The target is a dynein heavy chain linker domain-containing protein.

Target sequence: MAMKLSPYYKQFEEDALAWEDKLNRINALFDVWIDVQRRWVYLEGIFTGSADIKHLLPIETSRFQGVSTEFLGLMKRVAKSPLVIDVLNIPNSQRQLERLADLLGKIQKALGEYLERERSSFPRQVIFEWPALYFVNVV

Starting minibinder: SISPDIFKDPKVIAAFRELKARIERGEKSASARIENEKGIYRMTLIKEPSGDVYLMLIPLKEYPN

Backbone model:
């Protein structure tokens, strides 16, 4: 035997489901945003900290510059939003971030493959005492 | 190819220790310029998320014998 729900219970249920959906969407956006930001900050540190990487990996540098333009543009739009929930109103932001995460992952993979491919078999000197140190492109 | 003797140069060792300290403080890439009797070089350390660190030593100018 099912009891008929009051109009106030139904309105509470609808409001609760709407907020649950918004919170789930915010969590999904935040998760991908963090992934993009972590990858972007890492690669920005690499490309800023070494002029040689720009010359050795010009294609990856160009791709990173394009990603940076898109991500910085999105950050500027978010900075204009007065409330966190308003970020959900930025059209296609999650899809854009997912694409940026994929591009950043490919750039990072290409960097790692370059470093491993160009790694010298030169034995490490004891005085450096760094367990995972490898030499690349030495004279 | 790498000559082991370049890593005996006190200027090279000092640059490495400075760059190592920067990487250990959180930088993901750090570079320094080194000049010795053989020329001018740029040393760069690059740290990957795995924890592996790569050392690049690139000649910018080599002095004649």
């Amino acid at each position: 035997m099912a009891m008929k729900l009051s109009p106030y219970y139904k309105q509470f249920e609808e409001d609760a489901l709407a907020w649950e959906d918004k919170l789930n969407r915010i969590n999904a956006l935040f998760d991908v945003w963090i992934d993009v930001q972590r990858r972007w900050v890492y690669l920005e540190g690499i490309f800023t900290g070494s002029a040689d990487i720009k010359h050795l990996l010009p294609i990856e540098t160009s791709r990173f510059q394009g990603v940076s333009t898109e991500f910085l543009g999105l950050m500027k739009r978010v900075a204009k939003s007065p409330l966190v929930i308003d970020v959900l109103n930025i059209p296609n932001s999650q899809r854009q971030l997912e694409r940026l995460a994929d591009l950043l992952g490919k750039i990072q993979k290409a960097l790692g493959e370059y470093l491993e491919r160009e790694r010298s078999s030169f034995p490490r000197q004891v005085i450096f005492e760094w367990p995972a140190l490898y030499f690349v492109n030495v004279v | 190819s790498i000559s082991p003797d370049i890593f005996k140069d006190p200027k090279v060792i000092a640059a490495f220790r400075e760059l190592k300290a920067r990487i250990e403080r959180g930088e993901k890439s750090a570079s320094a310029r080194i000049e010795n009797e053989k020329g001018i070089y740029r040393m760069t350390l690059i740290k990957e998320p795995s924890g592996d660190v790569y050392l690049m030593l690139i000649p910018l100018k080599e002095y004649p014998n």

All structures and outcomes here are computed predictions, not laboratory measurements.

The first round makes the mutation Glu48Leu in the binder's second strand, where the glutamate rests against the target's Leu115. In predicted binding, the variant is greatly improved, and it becomes the best design so far. Leu48 keeps that contact, reaches the target's Leu111 and adds a backbone hydrogen bond to its Tyr42. Neighbouring binder residues join in, Ile46 meeting the target's own Ile46 and Pro49 its Gln108. A patch of leucines probably welcomes a hydrocarbon more than a charge, which is costly to pull out of water.

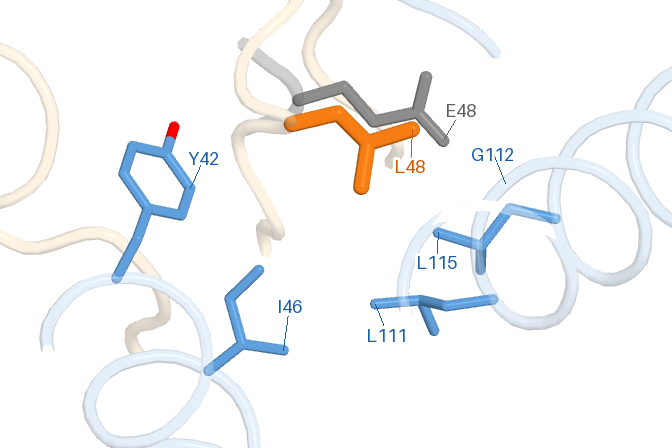
Glu48Leu, with the old side chain gray, the new one orange, and target residues including Tyr42, Leu111 and Leu115 blue. In every panel, a dashed line is a polar contact in that particular model; only those that persist from model to model count as bonds in the text.

Next is Val53Tyr, in the binder's third strand. The valine touches the target's Trp130 and Leu133 while pairing, backbone to backbone, with its Ala132 and Tyr134. Introduce tyrosine and what you get is a steep decline in predicted binding. The pairing survives, but position 53 loses Trp130, suggesting the ring does not fit where valine sits. Valine stays.

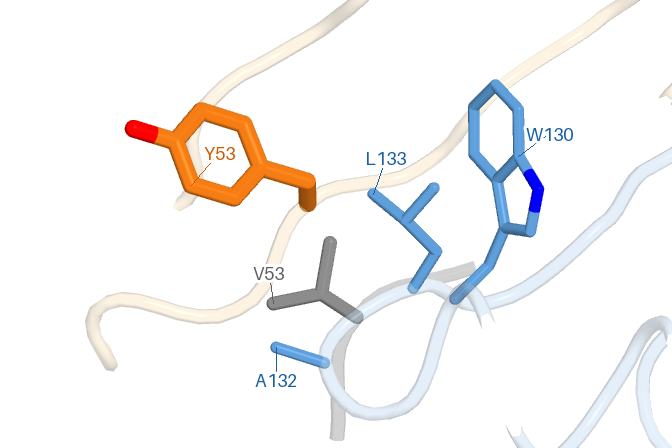
Val53Tyr beside the target's Trp130, Ala132 and Leu133.

Asp52Lys reverses the charge next door, where the binder's aspartate leans on the target's Tyr134. Should this mutation be made, recognition of the target is expected to continue essentially unaltered. Lysine touches Tyr134 too, so the contact seems not to need a negative charge. The design keeps its aspartate.

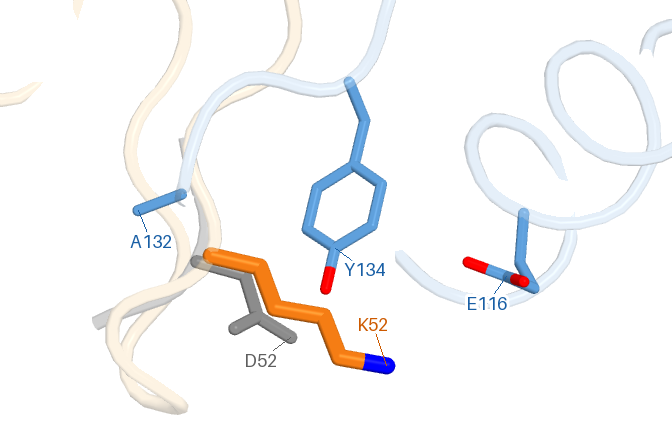
Asp52Lys with the target's Glu116, Ala132 and Tyr134.

In a binder loop, Lys28 lies against the target's Tyr42. Consider Lys28Gln, which worsens modelled binding and is dropped. Glutamine still meets Tyr42, but the binder's Leu48 loses its backbone hydrogen bond to that tyrosine. The longer, charged lysine may hold this corner in place better.

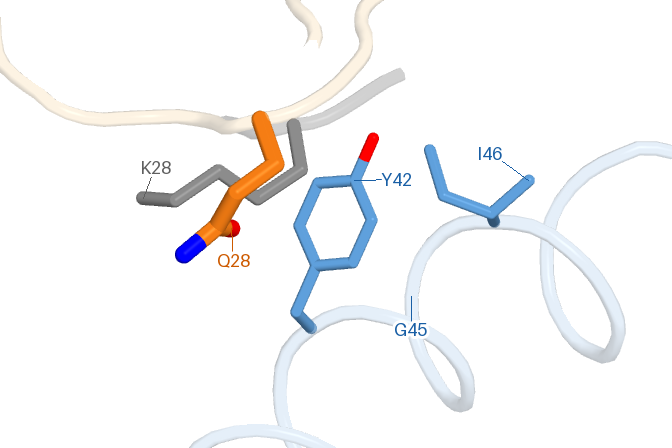
Lys28Gln near the target's Tyr42, Gly45 and Ile46.

Tyr54Phe removes a hydroxyl from the binder's third strand. The tyrosine hydrogen-bonds to the target's Glu116 and nestles among its Leu115, Arg119, Tyr134 and Val136. The verdict on Tyr54Phe: it seems to hurt predicted binding badly, and it is not kept. No reliable bound arrangement emerges, so blaming the missing hydrogen bond is only an inference.

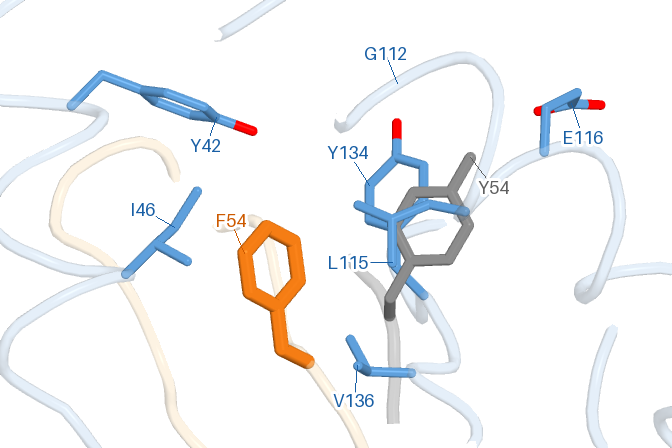
Tyr54Phe among target residues including Leu115, Glu116 and Tyr134.

Round six tries Ile46Arg in the binder's second strand, where isoleucine contacts the target's Ile46, Ile53 and Leu115. Binding-wise, the variant is predicted to be severely impaired, so isoleucine remains. The variant cannot be placed on the target with confidence, plausibly because a long, charged side chain is unwelcome on such an oily surface.

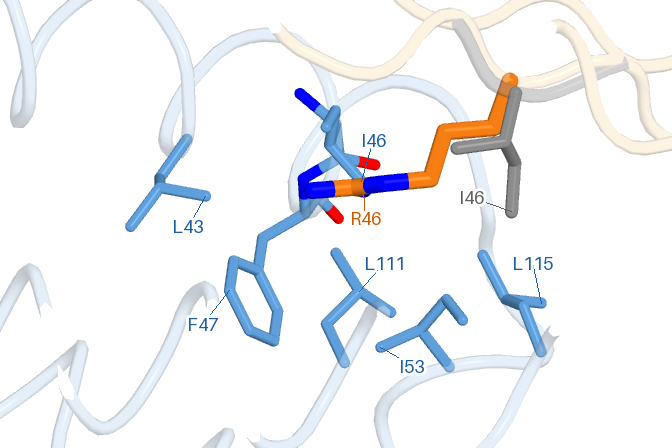
Ile46Arg, laid onto the earlier design's pose, near the target's Ile46, Ile53 and Leu115.

Leu55Ile changes a third-strand binder residue that touches the target's Phe135 and pairs with the backbone of its Tyr134 and Val136. Introduce it and you get no real shift in computed binding. Isoleucine holds the pairing and trades Phe135 for the target's Phe128 and Leu133, apparently an even exchange of hydrophobic contact. Leucine is retained.

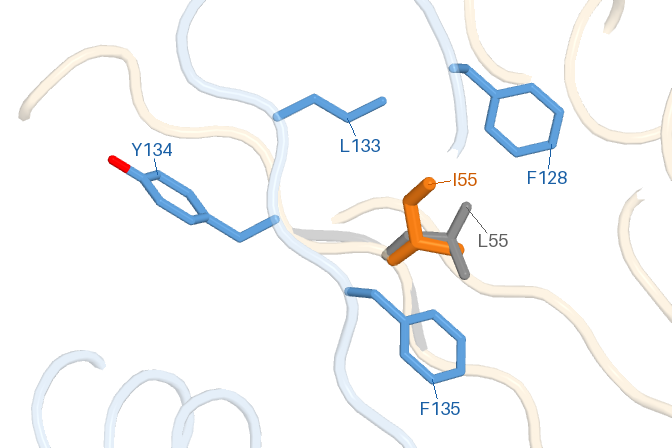
Leu55Ile with the target's Phe128, Leu133, Tyr134 and Phe135.

Ser31Thr sits in the binder's first strand, where serine hydrogen-bonds to the backbone of the target's Gly49. Make this swap and predicted recognition carries on much as before. Threonine forms the same bond, and its extra methyl seems to add little. Serine stays.

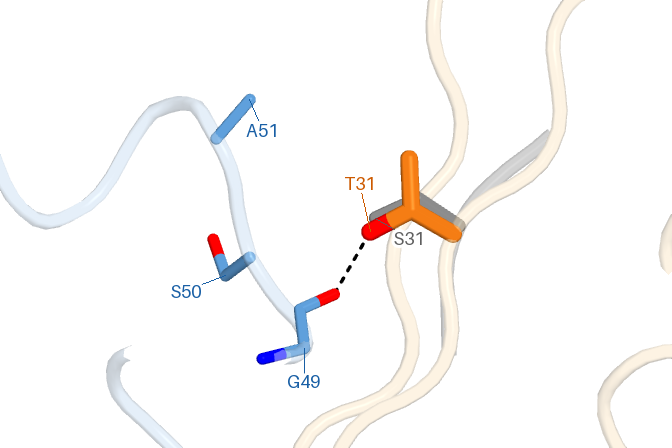
Ser31Thr beside the target's Gly49, Ser50 and Ala51.

The binder's second helix lays Lys20 against the target's Trp130. Consider Lys20Met, which tends to leave modelled binding alone and is not carried forward. Methionine finds no lasting partner, but the binder's Phe7 and Leu55 now reach Trp130, perhaps offsetting the contacts lost around that ring.

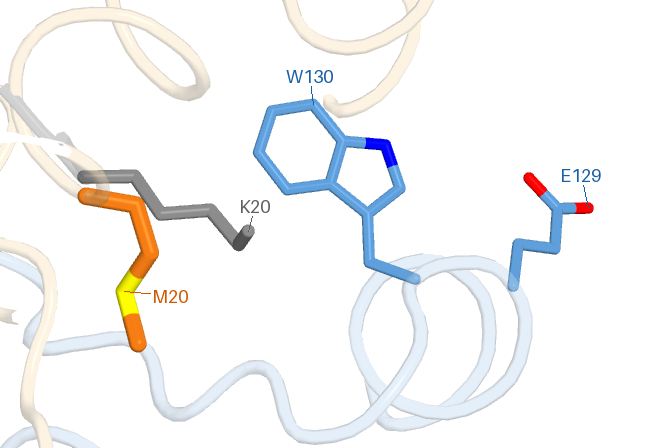
Lys20Met near the target's Glu129 and Trp130.

Round ten brings Pro59Leu to the binder's third strand, where proline only grazes the target's Val138. The verdict: it seems to help predicted binding, and it joins Glu48Leu in the best design so far. Leucine itself merely brushes the target's Val138 and Val139. However, the binder's Leu57 gains a backbone hydrogen bond with Val138, and its Ile13 reaches the target's Phe128. Proline restricts the backbone and lacks an amide hydrogen, so replacing it may let the strand pair further along the target.

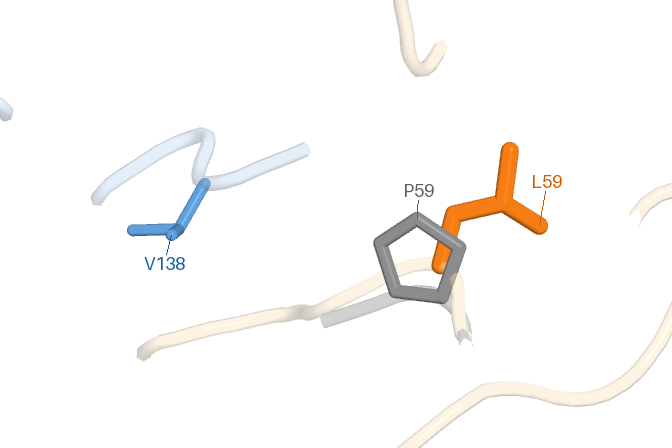
Pro59Leu next to the target's Val138.

Val53Trp replaces the binder valine that sits against the target's Trp130 and Leu133. In terms of computed binding, this variant is strongly impaired, and it is discarded. The binder shifts, leaving the new tryptophan just skimming the target's Ala132 and Tyr134 without the former backbone pairing. As with tyrosine, a large ring is probably too much for the space.

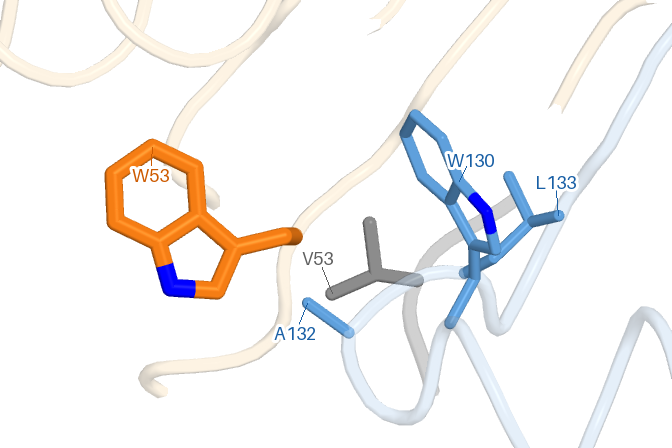
Val53Trp beside the target's Trp130, Ala132 and Leu133.

Lys47Met alters a second-strand binder residue that makes a backbone hydrogen bond to the target's Tyr42. Put methionine here and you get a decline in predicted binding, so lysine stays. That bond persists, though the binder's Ser29 loses its hydrogen bond to the target's Gly49 amid other rearrangements. The contacts at position 47 do not explain the result.

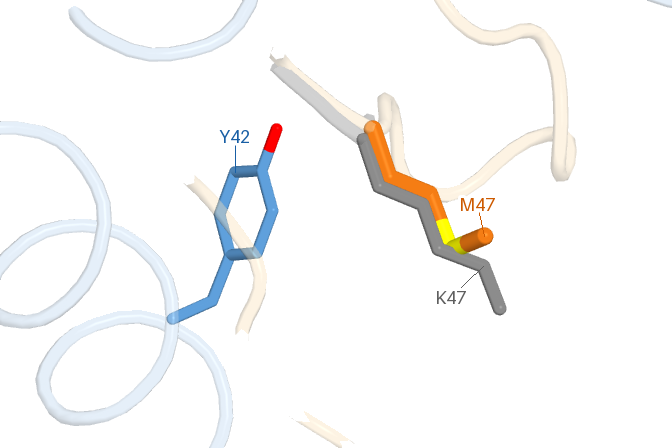
Lys47Met with the target's Tyr42.

Leu57Phe enlarges a third-strand binder residue that rests on the target's Phe135 and pairs with its Val136 and Val138. Should it be made, recognition is predicted to stay about the same. Phenylalanine reproduces those contacts, so its added bulk seems to buy nothing, and leucine is kept.

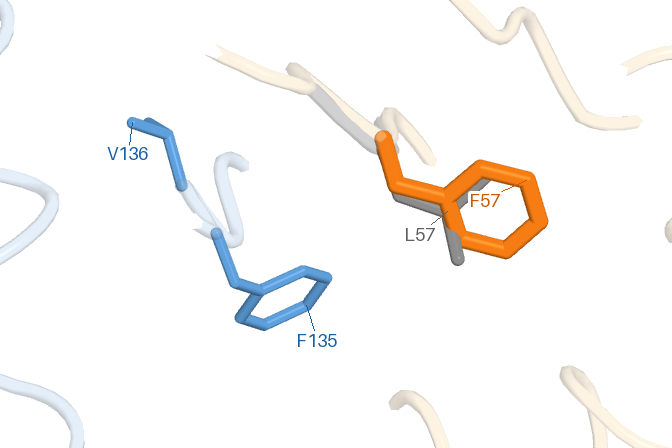
Leu57Phe near the target's Phe135 and Val136.

The binder's Asp52 still leans on the target's Tyr134. Consider Asp52Thr, which worsens computed binding and is set aside. Threonine keeps that contact, but elsewhere the binder's Leu48 lets go of the target's Leu115, and its Ser29 loses the bond to the target's Gly49. Since lysine is tolerated here, losing the negative charge is an unlikely cause, and the reason remains unclear.

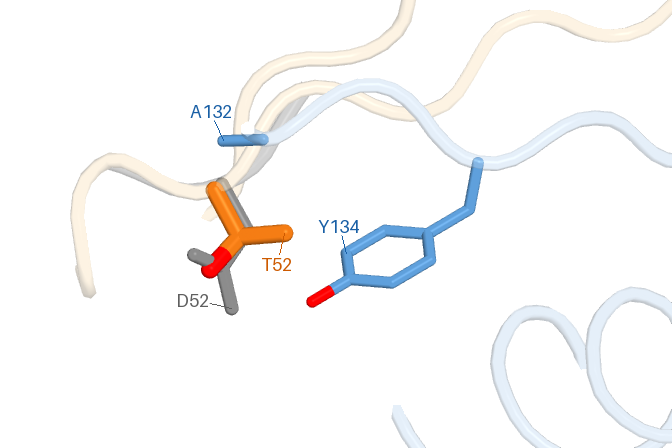
Asp52Thr with the target's Ala132 and Tyr134.

Tyr54Lys swaps out the binder tyrosine that bonds to the target's Glu116 and touches its Leu115, Arg119, Tyr134 and Val136. The word on this mutation: it seems to hurt predicted binding greatly. Lysine forms a salt bridge with Glu116 but gives up the ring's packing, which a charge pair apparently cannot replace. Tyrosine remains.

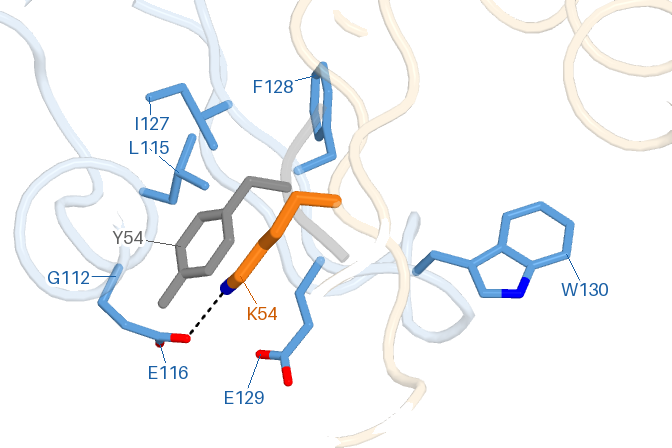
Tyr54Lys with target residues including Gly112, Leu115 and Glu116.

Round sixteen applies Tyr54Phe to the binder now carrying Leu59, starting from those same tyrosine contacts. Binding-wise, the variant is predicted to be impaired, and it is dropped. Phenylalanine holds on to the target's Leu115, Tyr134 and Val136 but loses its Arg119 and the bond to its Glu116. The penalty is milder than in round five, yet together the variants suggest that both ring and hydroxyl matter.

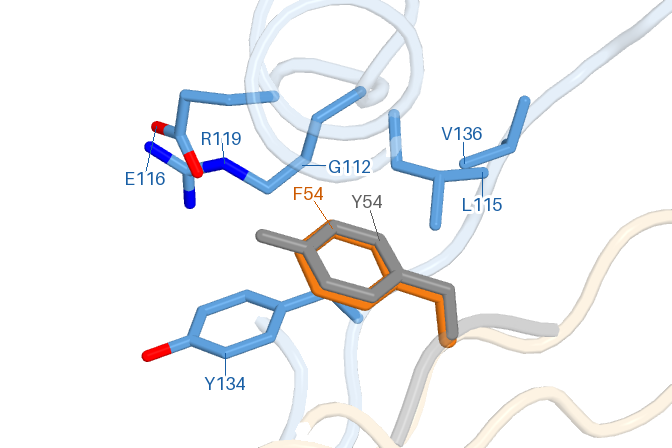
Tyr54Phe among the target's Leu115, Glu116, Arg119, Tyr134 and Val136.

Lys20Leu revisits the binder lysine lying against the target's Trp130. Introduce leucine and what you get is weaker modelled binding, so lysine is retained. Leucine still touches Trp130, but the binder's Phe7 leaves the target's Ile127 and Phe128 for its Val126. Given that methionine is tolerated, leucine's branched shape may matter more than the lost charge.

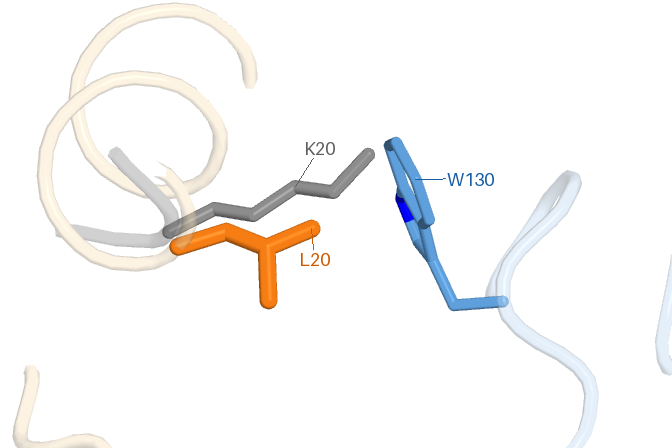
Lys20Leu beside the target's Trp130.

Leu45Arg changes a second-strand binder residue in only faint contact with the target's Trp130 and Leu133. Should it be made, recognition is expected to deteriorate sharply, so leucine stays. There is no trustworthy bound structure to inspect. Arginine might disturb the binder's own core or bring charge too near the target's hydrophobic residues.

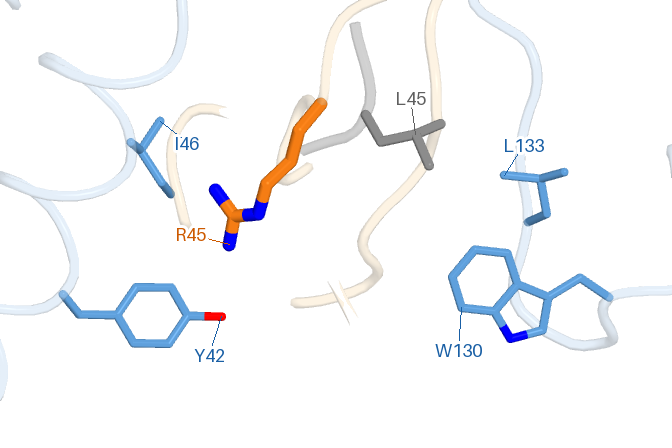
Leu45Arg, laid onto the earlier design's pose, with the target's Tyr42, Ile46, Trp130 and Leu133.

The best design overall carries Glu48Leu and Pro59Leu. Its interface is confidently modelled, and it is predicted to bind far better than the starting design.

Final sequence: SISPDIFKDPKVIAAFRELKARIERGEKSASARIENEKGIYRMTLIKLPSGDVYLMLILLKEYPN

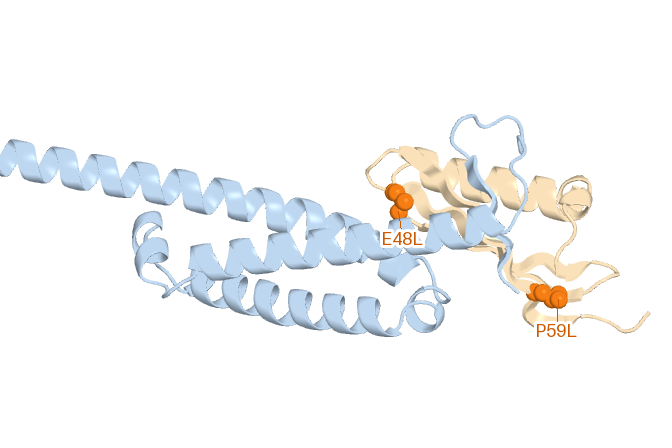
The final complex, with the target pale blue, the binder pale orange, and the Leu48 and Leu59 side chains as orange spheres.

Against this target, the predictions favor a binder strand whose positions 53, 55 and 57 pair with the target's backbone from Ala132 to Val138, with leucine preferred over proline at 59. Along that strand, they favor a compact valine at 53 and a tyrosine at 54, which offers a ring for packing and a hydroxyl for the target's Glu116. Binder positions 55 and 57 accept the hydrophobic alternatives tried. On the neighbouring strand, the binder's nonpolar Ile46 and Leu48 suit the target patch formed by Ile46, Leu111 and Leu115.

Around this core, the predictions favor keeping the binder's Lys28 and Lys47 near the target's Tyr42. They allow an unbranched lysine or methionine at binder position 20, serine or threonine at 31, and aspartate or lysine, but not threonine, at 52. The changes most worth avoiding are large aromatic rings at 53, the loss of either ring or hydroxyl at 54, and arginine at 45 or 46.